# Mutating a minibinder against a STAS/SEC14 domain-containing protein

The starting design was a 63-residue minibinder that laid two helices against a mostly helical surface of its target, a STAS/SEC14 domain-containing protein from an Acidobacteriota bacterium. Every structure and binding effect described here was computed, not measured.

Target sequence, possibly one domain of the protein: MPTDFIKKHECGQQWTALERPDICRLTLQGKVTLEECRQINQAHLEYARDVPYFFYLIDLTSLEDLPPAVRKEASETVKLLPLRGTAVKNAPLRAKVLARLLLTASNLFRRGPEANPLVFVETEEEALAWYEKRRQQIGGEAAA

Starting binder: MKTDEELFEMVEEMEKEMDREYKEILELFKTKGGSEEARKRLIEMFKRMAKGNSEIEKAFDER

This is the structural model for those sequences.
């Protein structure tokens, strides 16, 4: 019953939400359209005004396609978001390739408290544990 | 035509090479007079990354 969402959006067949305290959930399925992408981007930019940073928790289990135009628009918006870690859950190999292509720069320069490293997990519990480590890194750097 | 595994390996190899070069660049910033060369190499590294990423995307889309 983790229903403590600050905001929730259904964007066509896609779903996203900002969950307290600092998790942006994103579920992608089927072939993501450019309109759906733009609605997701708008939602995430709105979420960015409500919190100082957030983590992505992304479910790509049912993703079939991210067309090139969608990948481009998603990657441009991601650069503007206060992301401090991205966990992708239940990704088949094809979805892992797509996630890495989208986040190549973030994953490459994954150091320090402001980085957005990418990890692949099998369970939500794995992502939550990893975010706790990230929170400690972020809080420890800020305290110092 | 590339398999998903081949595409994944291409991304991993690109990331390994870029990570190695980035570490070398960081060491240059620590040296006297190395900052200009380090900035130049960083710009070139980003250009190669963008080109490599584009080539992998093209291979992905050809499937």
């Amino acid at each position: 019953m983790p229903t403590d969402f600050i905001k929730k959006h259904e964007c066509g067949q896609q779903w996203t939400a900002l969950e307290r305290p600092d998790i942006c959930r994103l579920t992608l399925q089927g072939k993501v359209t450019l309109e759906e992408c733009r609605q997701i981007n708008q939602a995430h930019l709105e979420y960015a005004r409500d919190v100082p940073y957030f983590f992505y928790l992304i479910d790509l289990t049912s993703l079939e396609d991210l067309p090139p135009a969608v990948r481009k628009e998603a990657s441009e918006t991601v650069k503007l978001l206060p992301l401090r870690g991205t966990a992708v859950k239940n990704a088949p190999l094809r979805a892992k390739v797509l996630a890495r292509l989208l986040l190549t720069a973030s994953n490459l320069f994954r150091r320090g408290p402001e980085a957005n490293p990418l990890v692949f997990v099998e369970t939500e519990e794995e992502a939550l544990a990893w975010y706790e480590k990230r929170r400690q890194q972020i809080g420890g750097e800020a305290a110092a | 035509m590339k398999t998903d595994e081949e595409l994944f390996e291409m991304v991993e190899e690109m990331e390994k090479e870029m990570d190695r070069e980035y570490k070398e660049i960081l060491e240059l910033f620590k040296t006297k007079g190395g900052s200009e060369e380090a900035r130049k190499r960083l710009i070139e590294m980003f250009k190669r990354m963008a080109k490599g990423n584009s080539e992998i995307e093209k291979a992905f889309d050809e499937r």

On binder helix 1, Leu7, Phe8 and Val11 covered the target's stretch from Leu93 to Arg100, while Met18 and Tyr22 reached its loop residues Leu108 and Phe109. On helix 2, Phe60 rested against target Arg94, Val97 and Leu98, and Ile56 against Leu101. Salt bridges tied binder Asp4 to target Arg94, Glu12 and Glu15 to Arg100, and Glu57 and Asp61 to Arg71. Throughout, residues numbered above 63 are the target's, and the rest are the binder's.

Variant 1. Phe8Arg with Asn53Leu ranked worse than the starting design, which remained the incumbent, or best design so far. Phe8 had lain against target Leu93, Lys96, Val97 and Arg100, while Asn53 had grazed Leu101 and Thr104. The variant could not be placed reliably on the target. An arginine beside two positive residues may have been repelled, but neither mutation was tested alone.

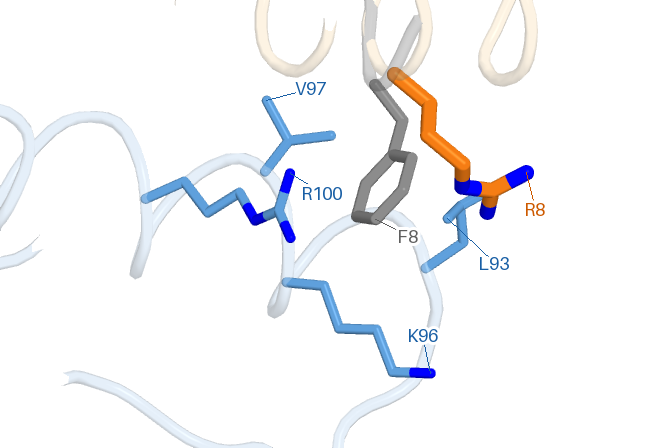
Phe8Arg, overlaid on the earlier pose near target Leu93, Lys96, Val97 and Arg100, with the old side chain gray, the new one orange and target residues blue. The close-ups each come from a single predicted structure, whose polar contacts are dashed; the text goes by what most predictions agree on, which may be fewer bonds.

Variant 2. Tyr22Trp left the ranking about the same and was not kept. The tyrosine on helix 1 had leaned on target Phe109, whereas the tryptophan only brushed Arg111. The larger ring apparently offered no net gain at this loop.

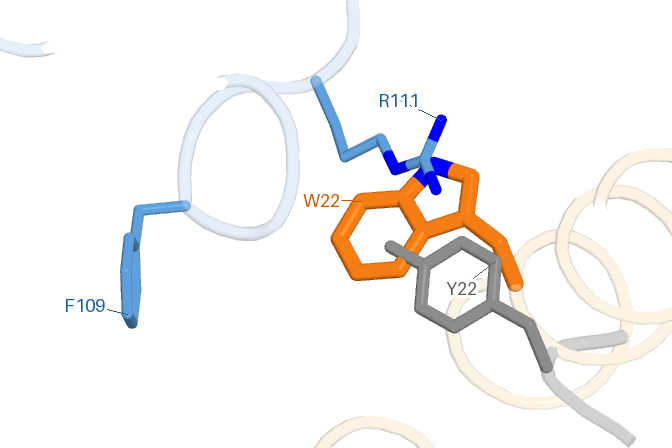
Tyr22Trp beside target Phe109 and Arg111.

Variant 3. Glu12Lys ranked about level with the incumbent and was set aside. A salt bridge to target Arg100 gave way to a glancing contact. The charge reversal may have been tolerated because Glu15, one helical turn away, could also pair with that arginine.

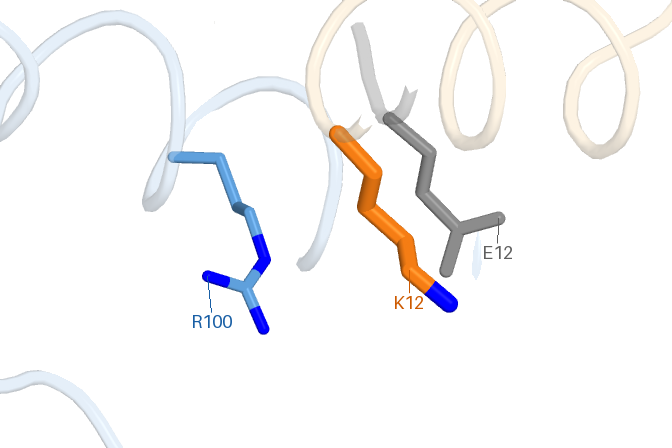
Glu12Lys next to target Arg100.

Variant 4. Glu15Pro was predicted to bind more tightly and became the incumbent. Proline gave up the salt bridge to target Arg100 and made no lasting contact itself, but binder Phe8 gained target Phe120, and Val11 gained Val97. Proline lacks a backbone amide hydrogen and often bends helices, so it may have reseated helix 1.

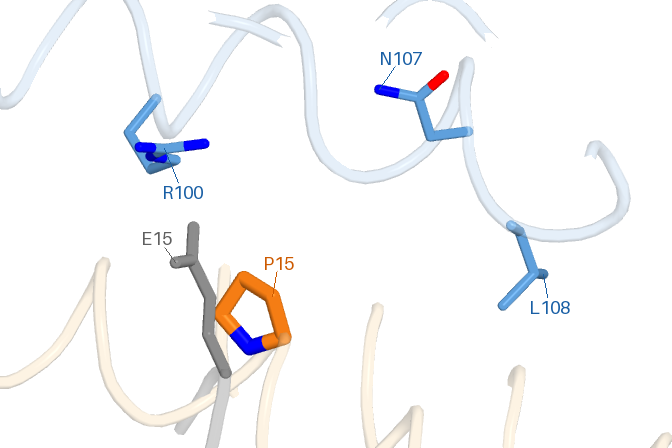
Glu15Pro with target Arg100, Asn107 and Leu108.

Variant 5. Asn53Thr made little difference to the ranking, so asparagine stayed. This helix 2 position traded contact with target Thr104 for a light touch on Leu101, while binder Tyr22 and Met45 picked up Phe109. The gains and losses may have cancelled.

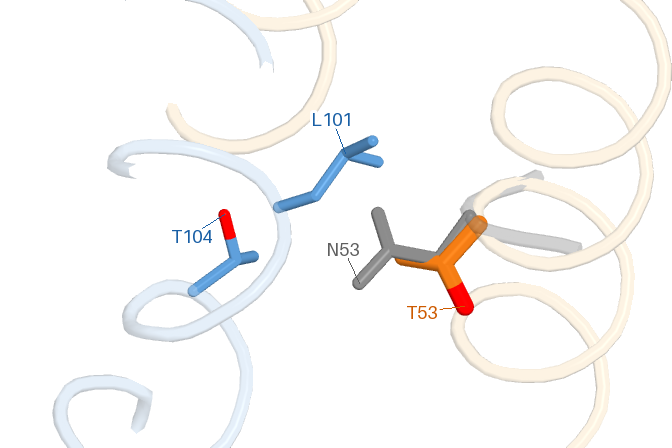
Asn53Thr near target Leu101 and Thr104.

Variant 6. Glu12Lys, now made alongside Pro15, ranked worse. Lysine lay against target Arg100 but could not replace the salt bridge. With Glu15 gone, Glu12 was probably that arginine's only acidic partner, which would explain why a previously harmless mutation now carried a cost.

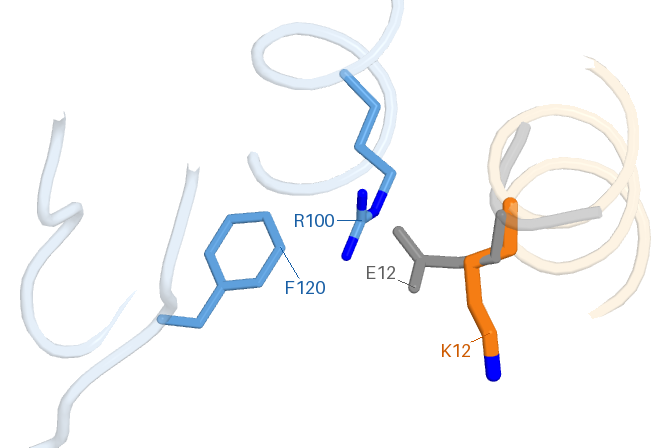
Glu12Lys with target Arg100 and Phe120.

Variant 7. Combining Glu5Val and Asp19Trp gave a variant predicted to bind far more weakly. In the incumbent, these helix 1 residues had touched target Leu93 and formed a salt bridge with Arg111, respectively. No dependable binding arrangement emerged for the variant. Removing two acids opposite an arginine-rich surface plausibly hurt, though the individual effects were not separable.

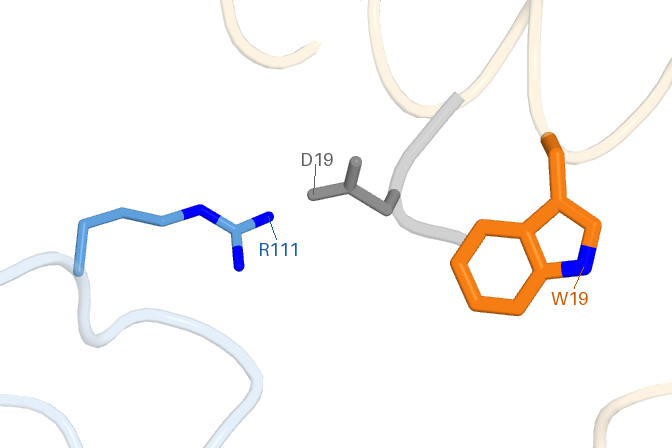
Asp19Trp, overlaid on the earlier pose beside target Arg111.

Variant 8. With Asn53Asp, the design ranked worse. Asparagine had rested on target Thr104, and the variant's placement was too uncertain to assign contacts. Since neutral threonine had been tolerated and aspartate is nearly asparagine's shape, the likely problem was a charge close to the target's nonpolar Leu101.

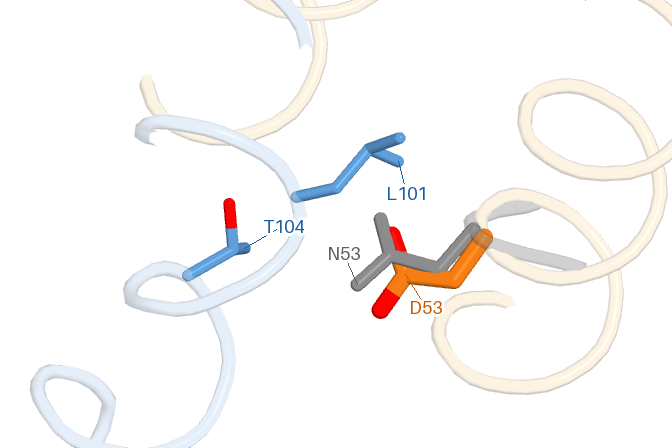
Asn53Asp beside target Leu101 and Thr104.

Variant 9. Asp4Ala plus Phe8Leu was predicted to bind more weakly. Alanine kept target Leu93 but lost Arg94, salt bridge included. Leucine kept Lys96 and Val97 but no longer reached Leu93 or Phe120. Either shortened side chain could have been responsible, and a new contact between binder Tyr22 and target Phe109 did not make up the difference.

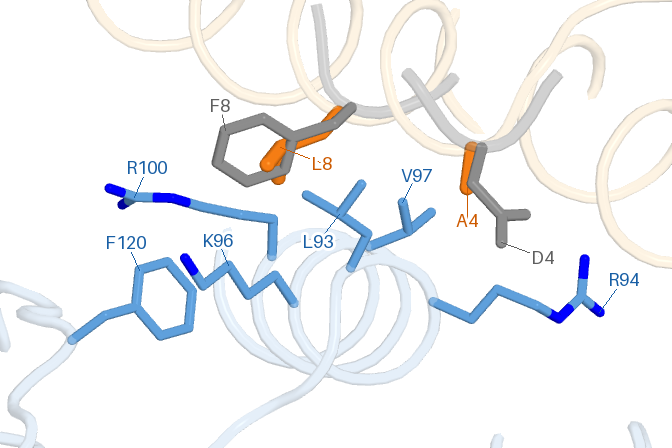
Asp4Ala and Phe8Leu among target Leu93, Arg94, Lys96, Val97 and Phe120.

Variant 10. Pro15His together with Tyr22Trp ranked better, and both passed into the new incumbent. Where proline had made no stable contact, histidine met target Arg100 and Thr104 and hydrogen-bonded to the latter. Tryptophan lay on Arg111, as tyrosine had. Binder Asn53 also gained a hydrogen bond to Thr104, while Val11 lost Val97 and Leu101. The new polar contacts suggested that histidine mattered more, but no variant isolated it.

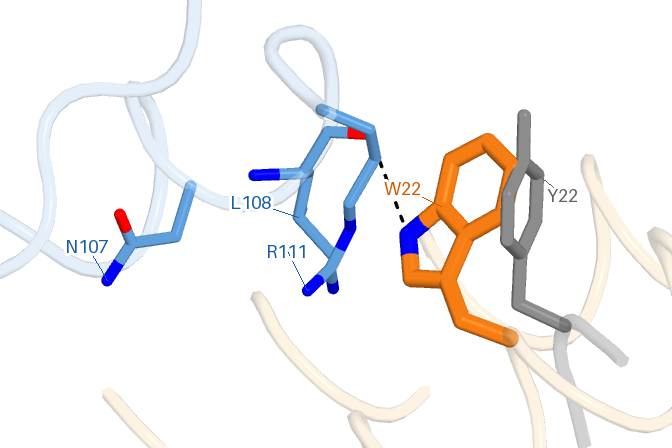
Tyr22Trp with target Asn107, Leu108 and Arg111.

Variant 11. The pair Phe8Leu and Phe60Leu ranked worse. Position 8 again lost target Leu93 and Phe120, whereas Leu60 retained Arg94, Val97 and Leu98 and added a backbone hydrogen bond to Arg94. Binder Trp22, Met49 and Asn53 each lost a contact too, so removing both rings may have loosened the wider fit.

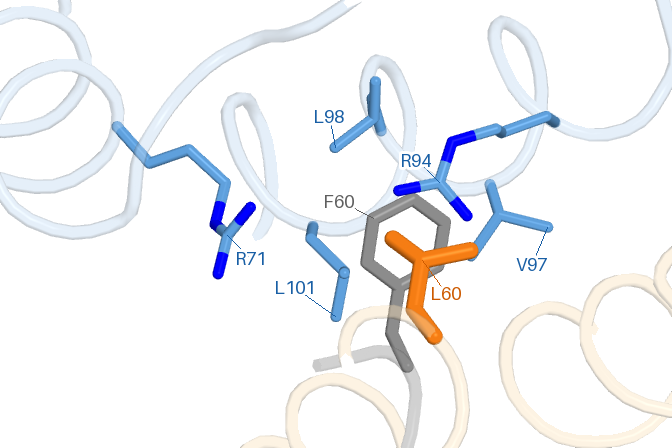
Phe60Leu amid target Arg94, Val97, Leu98 and Leu101.

Variant 12. Val11Ala weakened predicted binding. Alanine still touched target Arg100, and binder Met49 gained Ala105, but His15 and Asn53 both lost their hydrogen bonds to Thr104. Bulk at position 11 perhaps helped hold those polar groups in place.

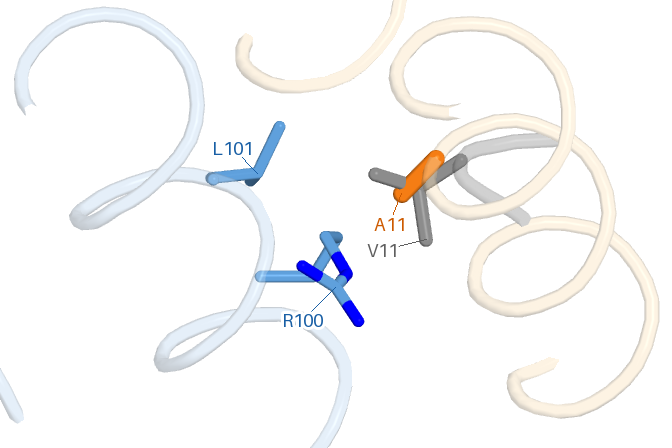
Val11Ala near target Arg100 and Leu101.

Variant 13. Leu26Asp ranked worse than the incumbent. The leucine, farther along helix 1, had made no consistent target contact. Aspartate formed a salt bridge with target Arg111, but binder Asp19 lost its own. The bridge had seemingly just moved, at the price of a good helix-forming residue.

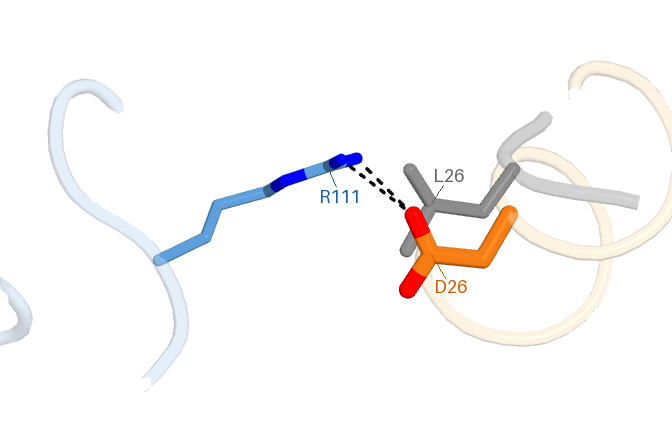
Leu26Asp beside target Arg111.

Variant 14. Val11Met was predicted to bind more tightly and took over as the incumbent. Valine had touched only target Arg100, whereas methionine also reached Val97 and Leu101, its long, flexible side chain probably filling nonpolar space. Binder Phe46 gained Arg111 and Phe60 gained Leu101. The improvement came despite losing Leu7's contact with Val97, Asp19's bridge to Arg111 and Asn53's hydrogen bond to Thr104.

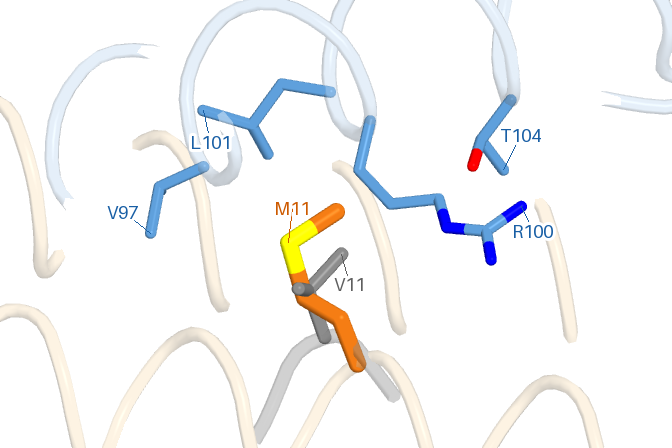
Val11Met with target Val97, Arg100, Leu101 and Thr104.

Variant 15. On its own, Phe60Leu ranked far worse. Leucine held target Arg94, Val97 and Leu98 but fell short of Leu101. Binder Met49 gained Thr104, yet Asp4 lost Leu93, Met11 lost Val97 and Phe46 lost Arg111. The broad ring appeared to help seat both helices.

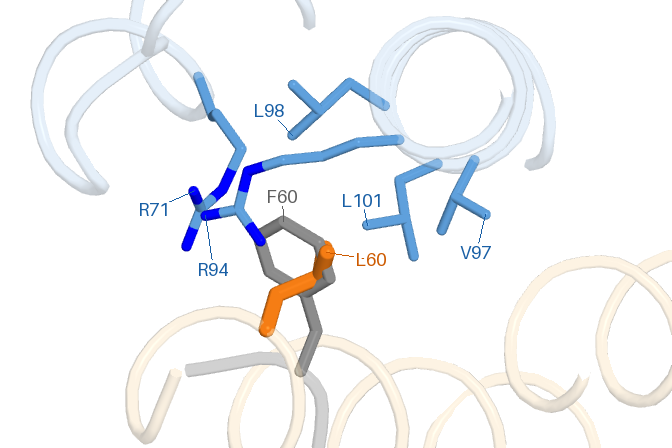
Phe60Leu with target Arg71, Arg94, Val97, Leu98 and Leu101.

Variant 16. Predicted binding was much weaker with Met45Phe. The methionine on helix 2 had only skimmed target Arg111, and phenylalanine settled on Leu108. Binder Met18, Trp22 and Met49 gained contacts, but Phe46 lost Leu108 and Arg111, and Phe8 lost Phe120. The rigid new ring may have displaced its neighbor and shifted the binder.

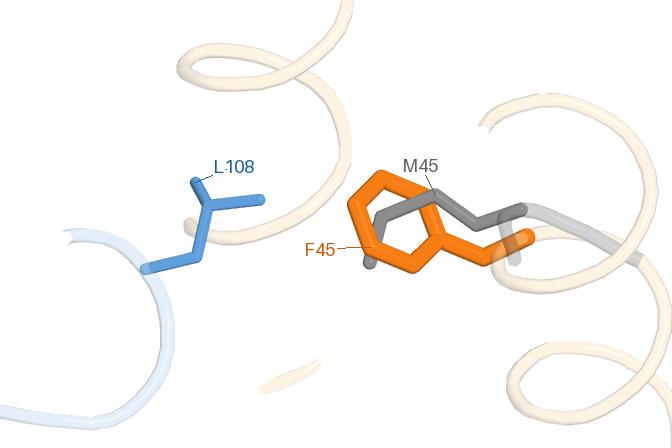
Met45Phe at target Leu108, with the old binder overlaid on the new pose.

Variant 17. Glu57Met ranked far worse. Methionine preserved the contact with target Leu101 but lost Arg71 and its salt bridge. Binder Leu7 replaced Met11 on Val97, and Phe46 lost Arg111. Glutamate probably suited this site because its carbon chain could lie on the leucine while its carboxylate paired with the arginine.

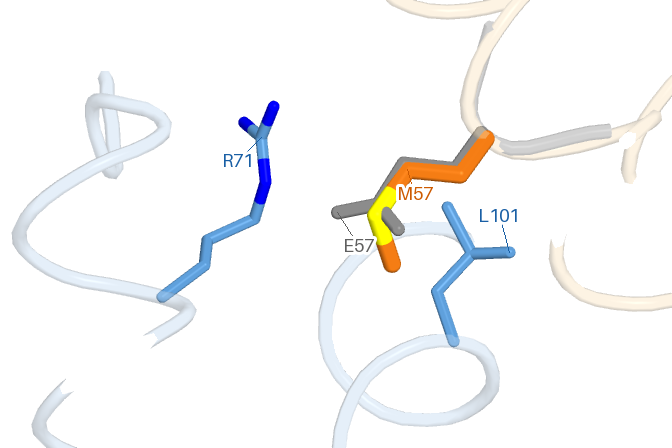
Glu57Met near target Arg71 and Leu101.

The best design overall was variant 14, which differed from the start by Val11Met, Glu15His (by way of proline) and Tyr22Trp. It ranked far better than the starting design, and its interface was predicted with confidence.

Final binder: MKTDEELFEMMEEMHKEMDREWKEILELFKTKGGSEEARKRLIEMFKRMAKGNSEIEKAFDER

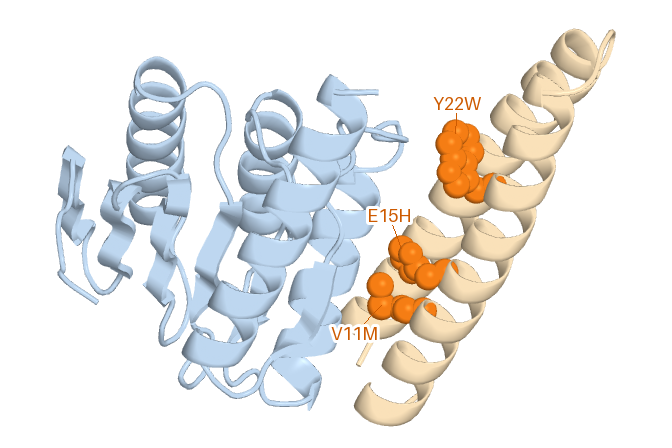
The final complex, with the target pale blue, the binder pale orange and the Val11Met, Glu15His and Tyr22Trp side chains as orange spheres.

The predictions favored a binder that covered the target's Leu93, Val97, Leu98 and Leu101 with large nonpolar side chains: phenylalanine at 60, methionine at 11 and probably phenylalanine at 8, which was only mutated in pairs. Around that core they favored acids facing arginines, most clearly Glu57 at target Arg71 and, once Glu15 was gone, Glu12 at Arg100. Near target Thr104, the best design used polar His15 and Asn53, while Phe46 and Trp22 met the target's loop, although tryptophan showed no benefit alone. The changes to avoid were smaller side chains in the core, loss of those paired acids, aspartate at 26 or 53, and phenylalanine at 45.